The target is a DUF4242 domain-containing protein from Bacteroidota.

Target sequence: MKKFIIERELPGAGKLTPSELKSIATKSCEVVDNLEAQYHWIQTFVTDNKLYCVHIAPDRETVLEHARQGGFPADKVSEVRSIMDPTTSA

Starting antibody Fv, with each chain numbered sequentially: VH: QVQLVQSGAEVKKPGASVKVSCKASGYTSDFSIVNWMRQAPGQGLEWMGWILIVAAHPTYADKFQGRVTFTLDTSISTAYMELSRLRSDDTAVYYCARNDPEVSSYVLAYWGQGTLVTVSS VL: DVVMTQSPLSLPVTLGQPASISCRSSQSLVDDDGKTYLHWYLQKPGQSPQLLIYLVSKRASGVPDRFSGSGSGTDFTLKISRVEAEDVGVYYCMQSRYLPYTFGQGTKLEIK

All structures and binding outcomes here are predicted, and none is measured.

## Variant 1

Heavy H57Q and Y106F are applied to the starting Fv, the initial working design. Heavy H57, in CDR-H2, lies against target L16 and hydrogen-bonds to target E20, while heavy Y106, in CDR-H3, rests on target E9 and P11.

The pair appears to impair predicted binding and is not kept. The variant cannot be placed reliably on the target, so its contacts are unknown. Loss of the histidine ring or the tyrosine hydroxyl could be responsible.

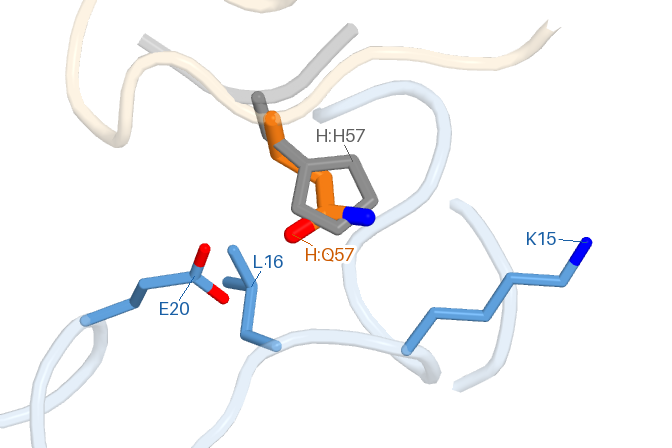
Heavy H57Q, with the old side chain in gray, the new one in orange, and target K15, L16 and E20 in blue. Each close-up shows one of several predicted models, with close polar atoms joined by dashes; a bond that most other predictions lack is treated as absent in the text.

## Variant 2

Heavy V54L, A55T and S104Y each enlarge a side chain. In CDR-H2, V54 touches target I24 and A55 touches target E20, while S104 in CDR-H3 only grazes target E9.

The combination greatly weakens modelled binding and is dropped. No dependable pose emerges. Crowding against the target helix that carries E20 and I24 is plausible, but so is a poor fit of the tyrosine.

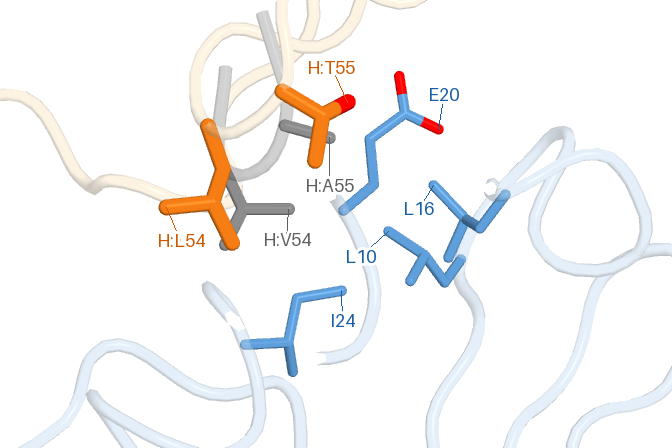
Heavy V54L and A55T beside target L10, L16, E20 and I24.

## Variant 3

This variant combines heavy S29N, V54W and S105I. Heavy S29, in CDR-H1, hydrogen-bonds to the backbone of target G71, and heavy V54 meets target I24. Heavy S105, in CDR-H3, touches target P11 and bonds to target E9 through both backbone and side chain.

If these mutations were made, binding would be expected to suffer severely, so the working design stands. The bound arrangement is uncertain. Isoleucine cannot replace the serine hydroxyl, and tryptophan may be too large for the valine's site.

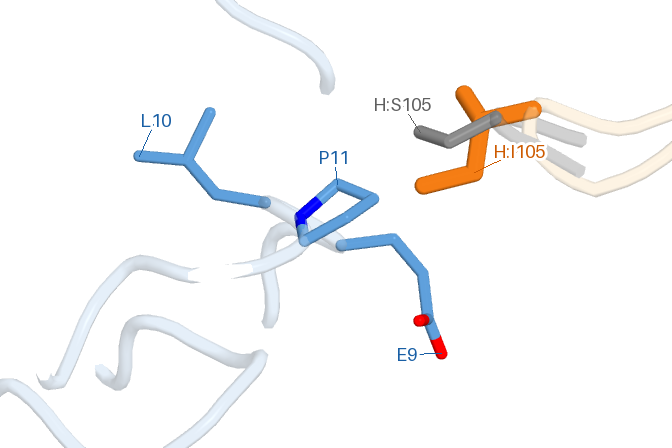
Heavy S105I with target E9, L10 and P11.

## Variant 4

Heavy V54T makes the contact with target I24 more polar, and heavy S105D puts an acid in place of the serine bonded to target E9.

Predicted affinity following these mutations turns out far lower, and neither is retained. Without a trustworthy pose, the explanation rests on chemistry: aspartate would likely repel target E9, and threonine is less suited than valine to a hydrophobic partner.

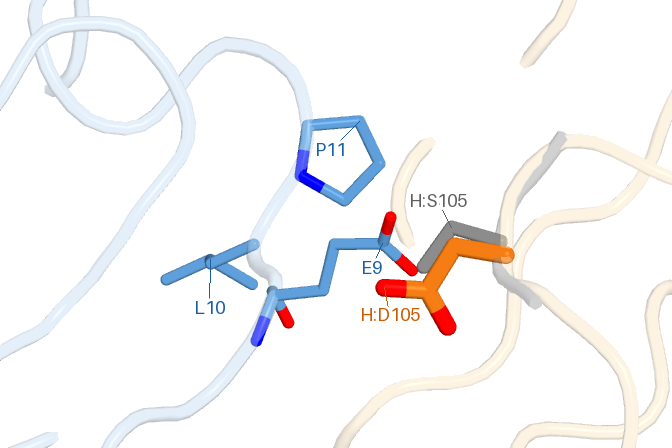
Heavy S105D, laid onto the working design's pose, with target E9, L10 and P11.

## Variant 5

Heavy F31R, L52F and V54L alter a group of hydrophobic contacts. Heavy F31, in CDR-H1, sits among target R8, L10, L51, F72 and P73. In CDR-H2, L52 touches target L10 and V54 touches target I24.

The computed effect on binding is strongly detrimental, and the set is discarded. The Fv has no well-defined placement. A charge in the largely nonpolar site of heavy F31 is a likely cost, although the bulkier CDR-H2 residues may contribute.

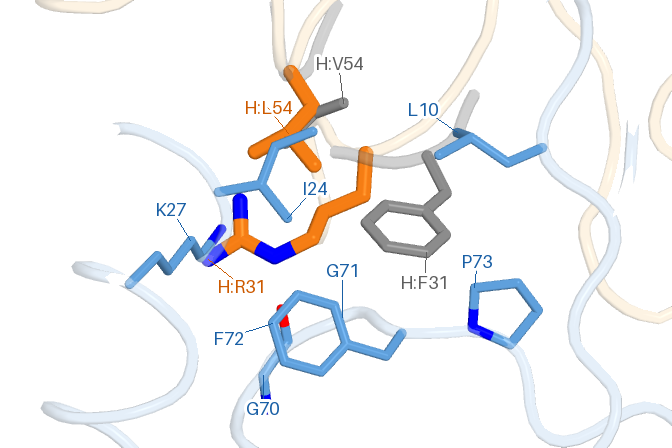
Heavy F31R and V54L, laid onto the working design's pose, near target L10, I24, F72 and P73.

## Variant 6

Heavy I33R replaces a CDR-H1 residue that touches target P11, and heavy Y106H replaces the ring lying on target E9 and P11.

This variant is expected to bind much more weakly than the working design, which is retained. Its contacts cannot be assigned with confidence. Both mutations make the surroundings of target P11 more polar, which may suit the proline ring poorly.

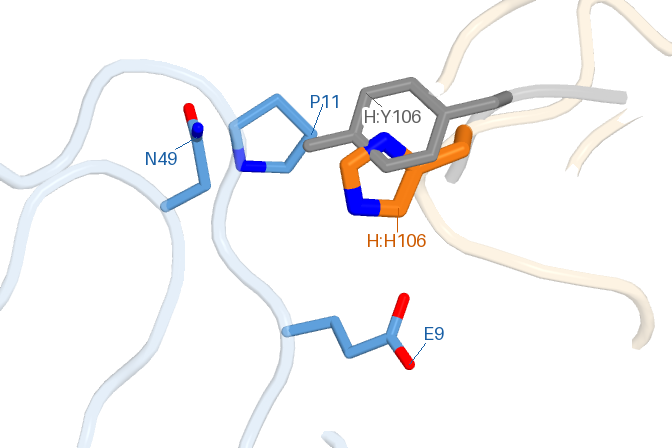
Heavy Y106H with target E9, P11 and N49.

## Variant 7

Heavy I33Y is made alone. The isoleucine's only target partner is P11.

The mutation appears to improve predicted binding greatly and enters the working design. The tyrosine covers target L10 as well as P11 and hydrogen-bonds to the P11 backbone. Aromatic rings pack well against proline, and the hydroxyl probably helps fix the ring's position on this loop. Nearby, heavy S29 settles against target G71, heavy F31 loses target L10, and the heavy S105 side chain shifts its hydrogen bond to the backbone of target E9.

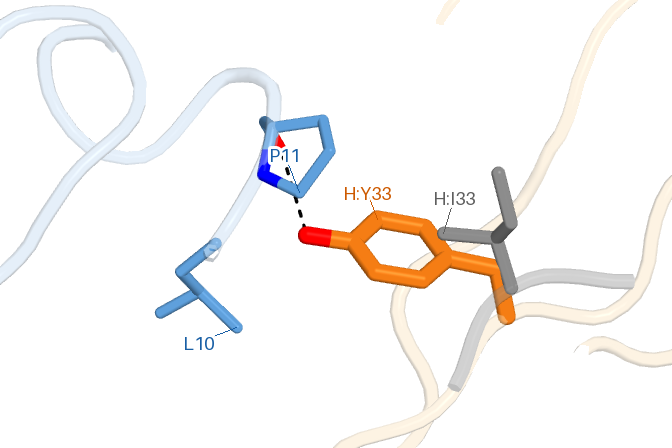
Heavy I33Y with target L10 and P11.

## Variant 8

Heavy Y27A removes a CDR-H1 ring that only brushes target R68 and G71.

The mutation has essentially no effect on modelled binding and is not carried forward. Alanine makes no persistent target contact, suggesting that the tyrosine contributes little at this edge of the interface.

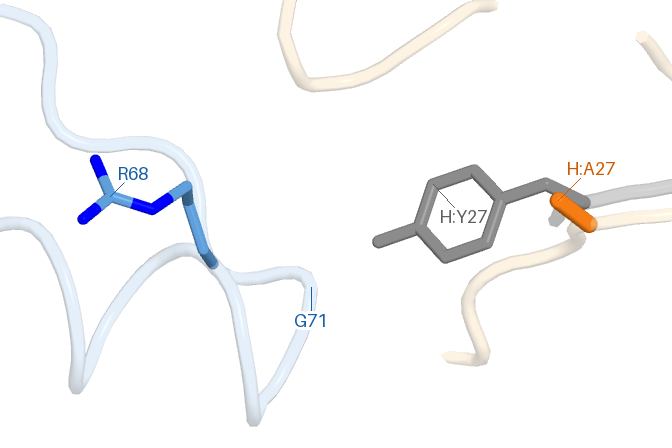
Heavy Y27A with target R68 and G71.

## Variant 9

Heavy S105P, Y106R and A109L all fall in CDR-H3. The serine hydrogen-bonds to target E9 and touches P11, the tyrosine lies against both, and the alanine has no stable target contact.

If these mutations were made, binding would be expected to improve, and all three join the working design. Heavy R106 forms a salt bridge with target E9, heavy P105 fits against target E9 and P11, and heavy E102 now reaches target P73. Heavy L109 gains no lasting contact. The charge pair, perhaps helped by a loop stiffened by proline, seems to outweigh the hydrogen bonds to target E9 lost from heavy S104, heavy S105 and light Y37. The individual contributions are not separated.

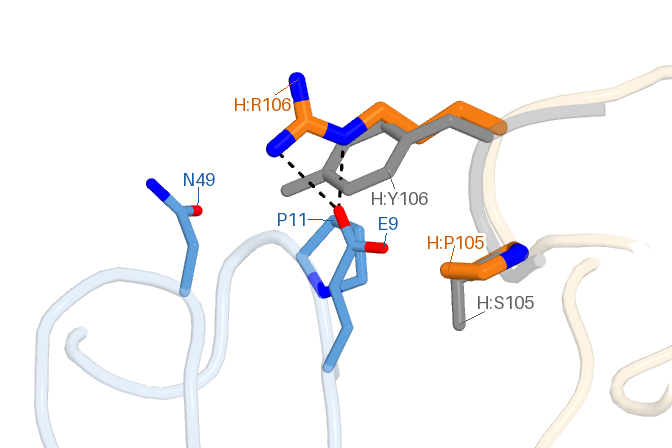
Heavy S105P and Y106R with target E9, P11 and N49.

## Variant 10

Heavy F31L and V54I exchange one hydrophobic shape for another. In the working design, heavy F31 touches target I24 and F72, and heavy V54 touches target I24 and K27.

Computed affinity turns out lower, and the pair is set aside. Heavy L31 contacts target L10 and F72, heavy I54 adds target F72 to the valine's partners, and heavy S29 no longer rests against target G71. The added isoleucine contact may be too little to make up for the missing aromatic ring.

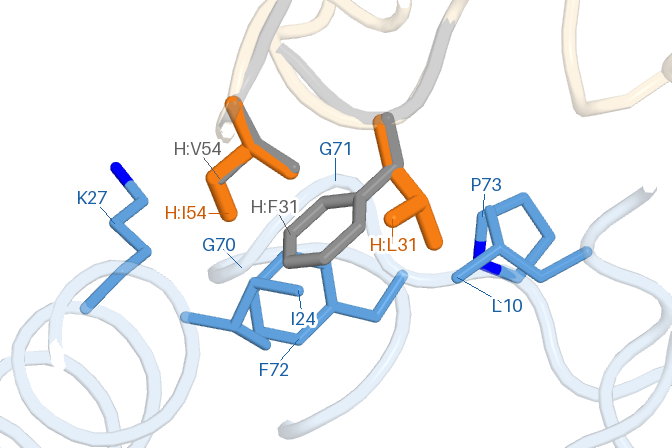
Heavy F31L and V54I near target L10, I24, K27, G71 and F72.

## Variant 11

Heavy F31Y adds a hydroxyl to the ring touching target I24 and F72. Heavy Y33I restores isoleucine where tyrosine covers target L10 and P11 and bonds to the P11 backbone.

The predicted effect on binding is detrimental, so the working design is unchanged. Heavy Y31 keeps target F72 but trades I24 for K27, while heavy I33 touches only target P11 and makes no hydrogen bond. The reversion is a likely cause given variant 7, leaving the effect of F31Y unresolved.

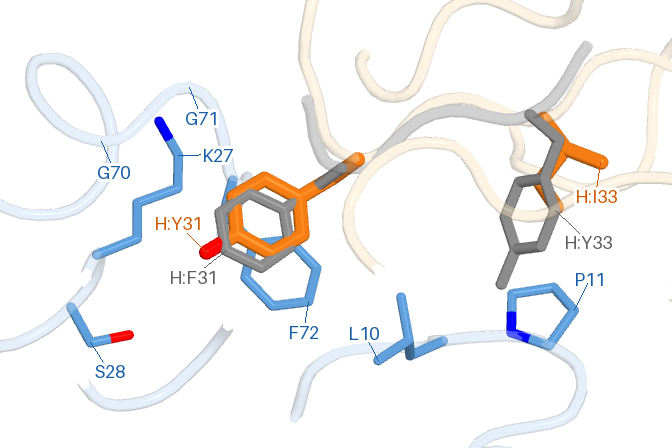
Heavy F31Y and Y33I near target L10, P11, K27 and F72.

## Variant 12

Heavy L52I, A55H and P105R are combined. The leucine contacts target L10, the alanine target E20, and the proline target E9 and P11.

The variant is predicted to show far weaker binding than the working design and is not adopted. No reliable complex is available to explain why. Although arginine and histidine could in principle pair with the nearby glutamates, these positions may lack room for them.

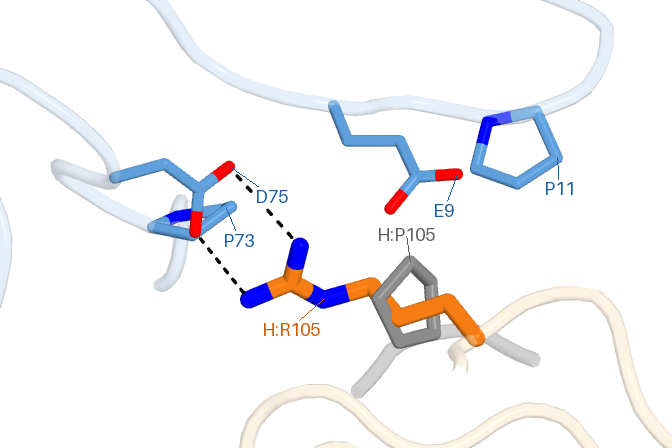
Heavy P105R with target E9, P11, P73 and D75.

## Variant 13

Heavy P58K and light Y37K introduce lysines into CDR-H2 and CDR-L1. The proline has no regular target partner, and the tyrosine makes only marginal contact with target E9.

The pair appears to improve modelled binding, and both mutations pass into the working design. Light K37 forms a salt bridge with target E9, and heavy R106 gains contact with target P11. Light D31 and D33 lie close to target E9, so the lysine may also ease repulsion among these acids. Heavy K58 does not engage the target steadily, though an indirect contribution remains possible.

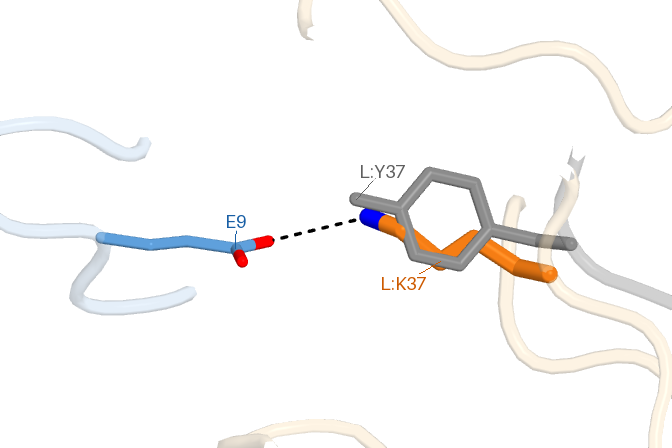
Light Y37K with target E9.

## Variant 14

This variant carries heavy T28I, D30F and E102Q. In CDR-H1, T28 has no consistent target contact and D30 forms a salt bridge with target K27. In CDR-H3, E102 lies against target P73.

The set weakens predicted binding and is left out. Heavy F30 leans on target K27, heavy Q102 hydrogen-bonds to the backbone of target F72, and heavy I28 finds no partner. The new contacts probably do not compensate for the lost salt bridge.

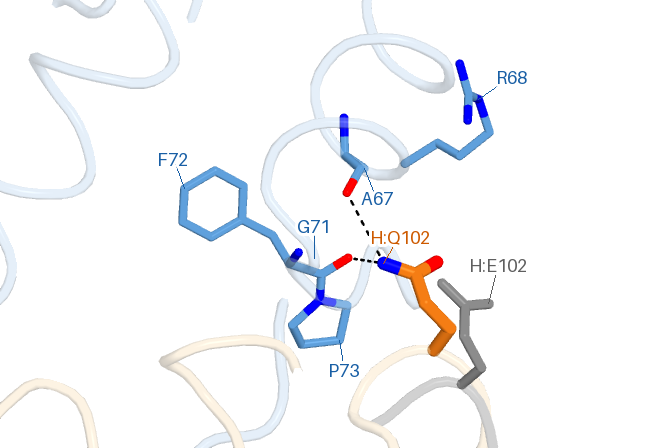
Heavy E102Q near target G71, F72 and P73.

## Variant 15

Heavy F31L is now made alone. At this stage the phenylalanine touches target I24, K27 and F72.

If this mutation were made, binding would be expected to fall sharply, so phenylalanine stays. Leucine retains only target F72, which suggests that the broad ring is needed to span the target's helix and loop. The milder loss in variant 10 could reflect partial compensation by heavy V54I, but the backgrounds also differ.

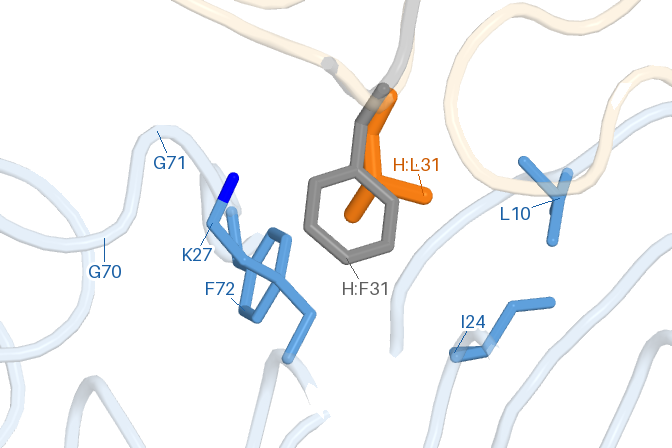
Heavy F31L near target L10, I24, K27 and F72.

## Variant 16

Heavy Y33R replaces the tyrosine that covers target L10 and P11 and bonds to the P11 backbone. Heavy A55V enlarges the residue facing target E20 and I24.

Modelled affinity turns out much lower, and neither mutation is kept. Heavy R33 preserves the contact and hydrogen bond with target P11 but loses L10. Heavy V55 keeps the alanine's partners, while heavy V54 loses target K27. The hydrogen bond may be insufficient without the aromatic ring, and the added valine may displace CDR-H2.

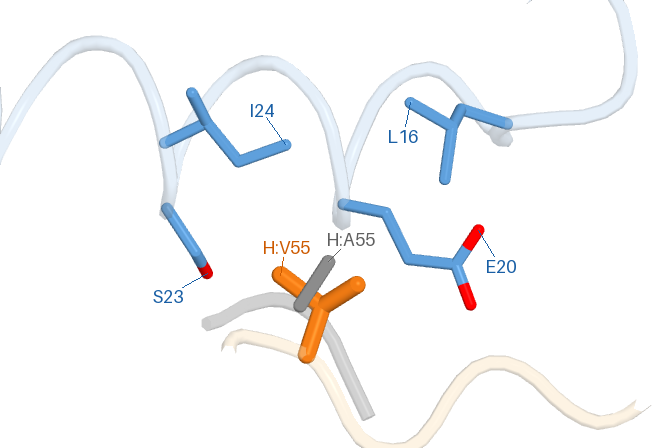
Heavy A55V with target L16, E20, S23 and I24.

## Final design and target preferences

The best design overall is variant 13, which is predicted to bind far better than the starting Fv and has a confidently modelled interface. It carries heavy I33Y, P58K, S105P, Y106R and A109L, together with light Y37K.

Final sequence: VH: QVQLVQSGAEVKKPGASVKVSCKASGYTSDFSYVNWMRQAPGQGLEWMGWILIVAAHKTYADKFQGRVTFTLDTSISTAYMELSRLRSDDTAVYYCARNDPEVSPRVLLYWGQGTLVTVSS VL: DVVMTQSPLSLPVTLGQPASISCRSSQSLVDDDGKTKLHWYLQKPGQSPQLLIYLVSKRASGVPDRFSGSGSGTDFTLKISRVEAEDVGVYYCMQSRYLPYTFGQGTKLEIK

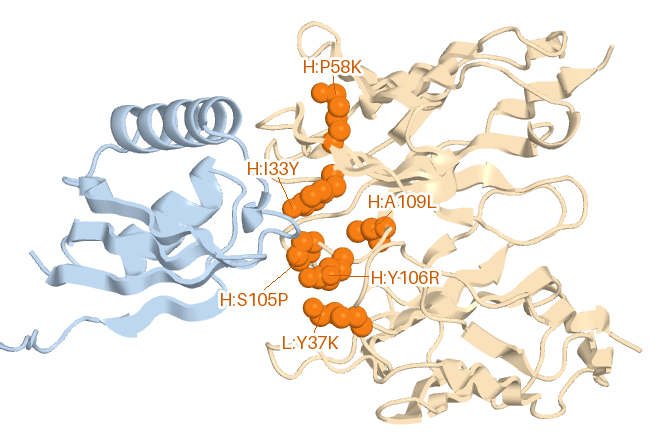
The final complex, with the target in pale blue, the binder in pale orange, and side chains that differ from the start as orange spheres.

The predictions most clearly favor two aromatic residues in CDR-H1, each supported by a single mutation. Tyrosine at heavy 33 covers target L10 and P11 while bonding to the backbone, and phenylalanine at heavy 31 spans target I24, K27 and F72.

On the evidence of combined mutations, they also favor complementary charges: heavy R106 and light K37 around target E9, and heavy D30 opposite target K27. A compact proline at heavy 105 suits target E9 and P11. The preferred CDR-H2 keeps hydrophobic L52 on target L10, small V54 and A55 against the target helix, and H57 bonded to target E20. The ring at heavy 27 appears dispensable.

The predictions argue against leucine at heavy 31 and isoleucine at heavy 33. With less certainty, because these changes always accompany others, they also disfavor arginine at either position, larger residues at heavy 54 and 55, and bulky or acidic residues at heavy 105.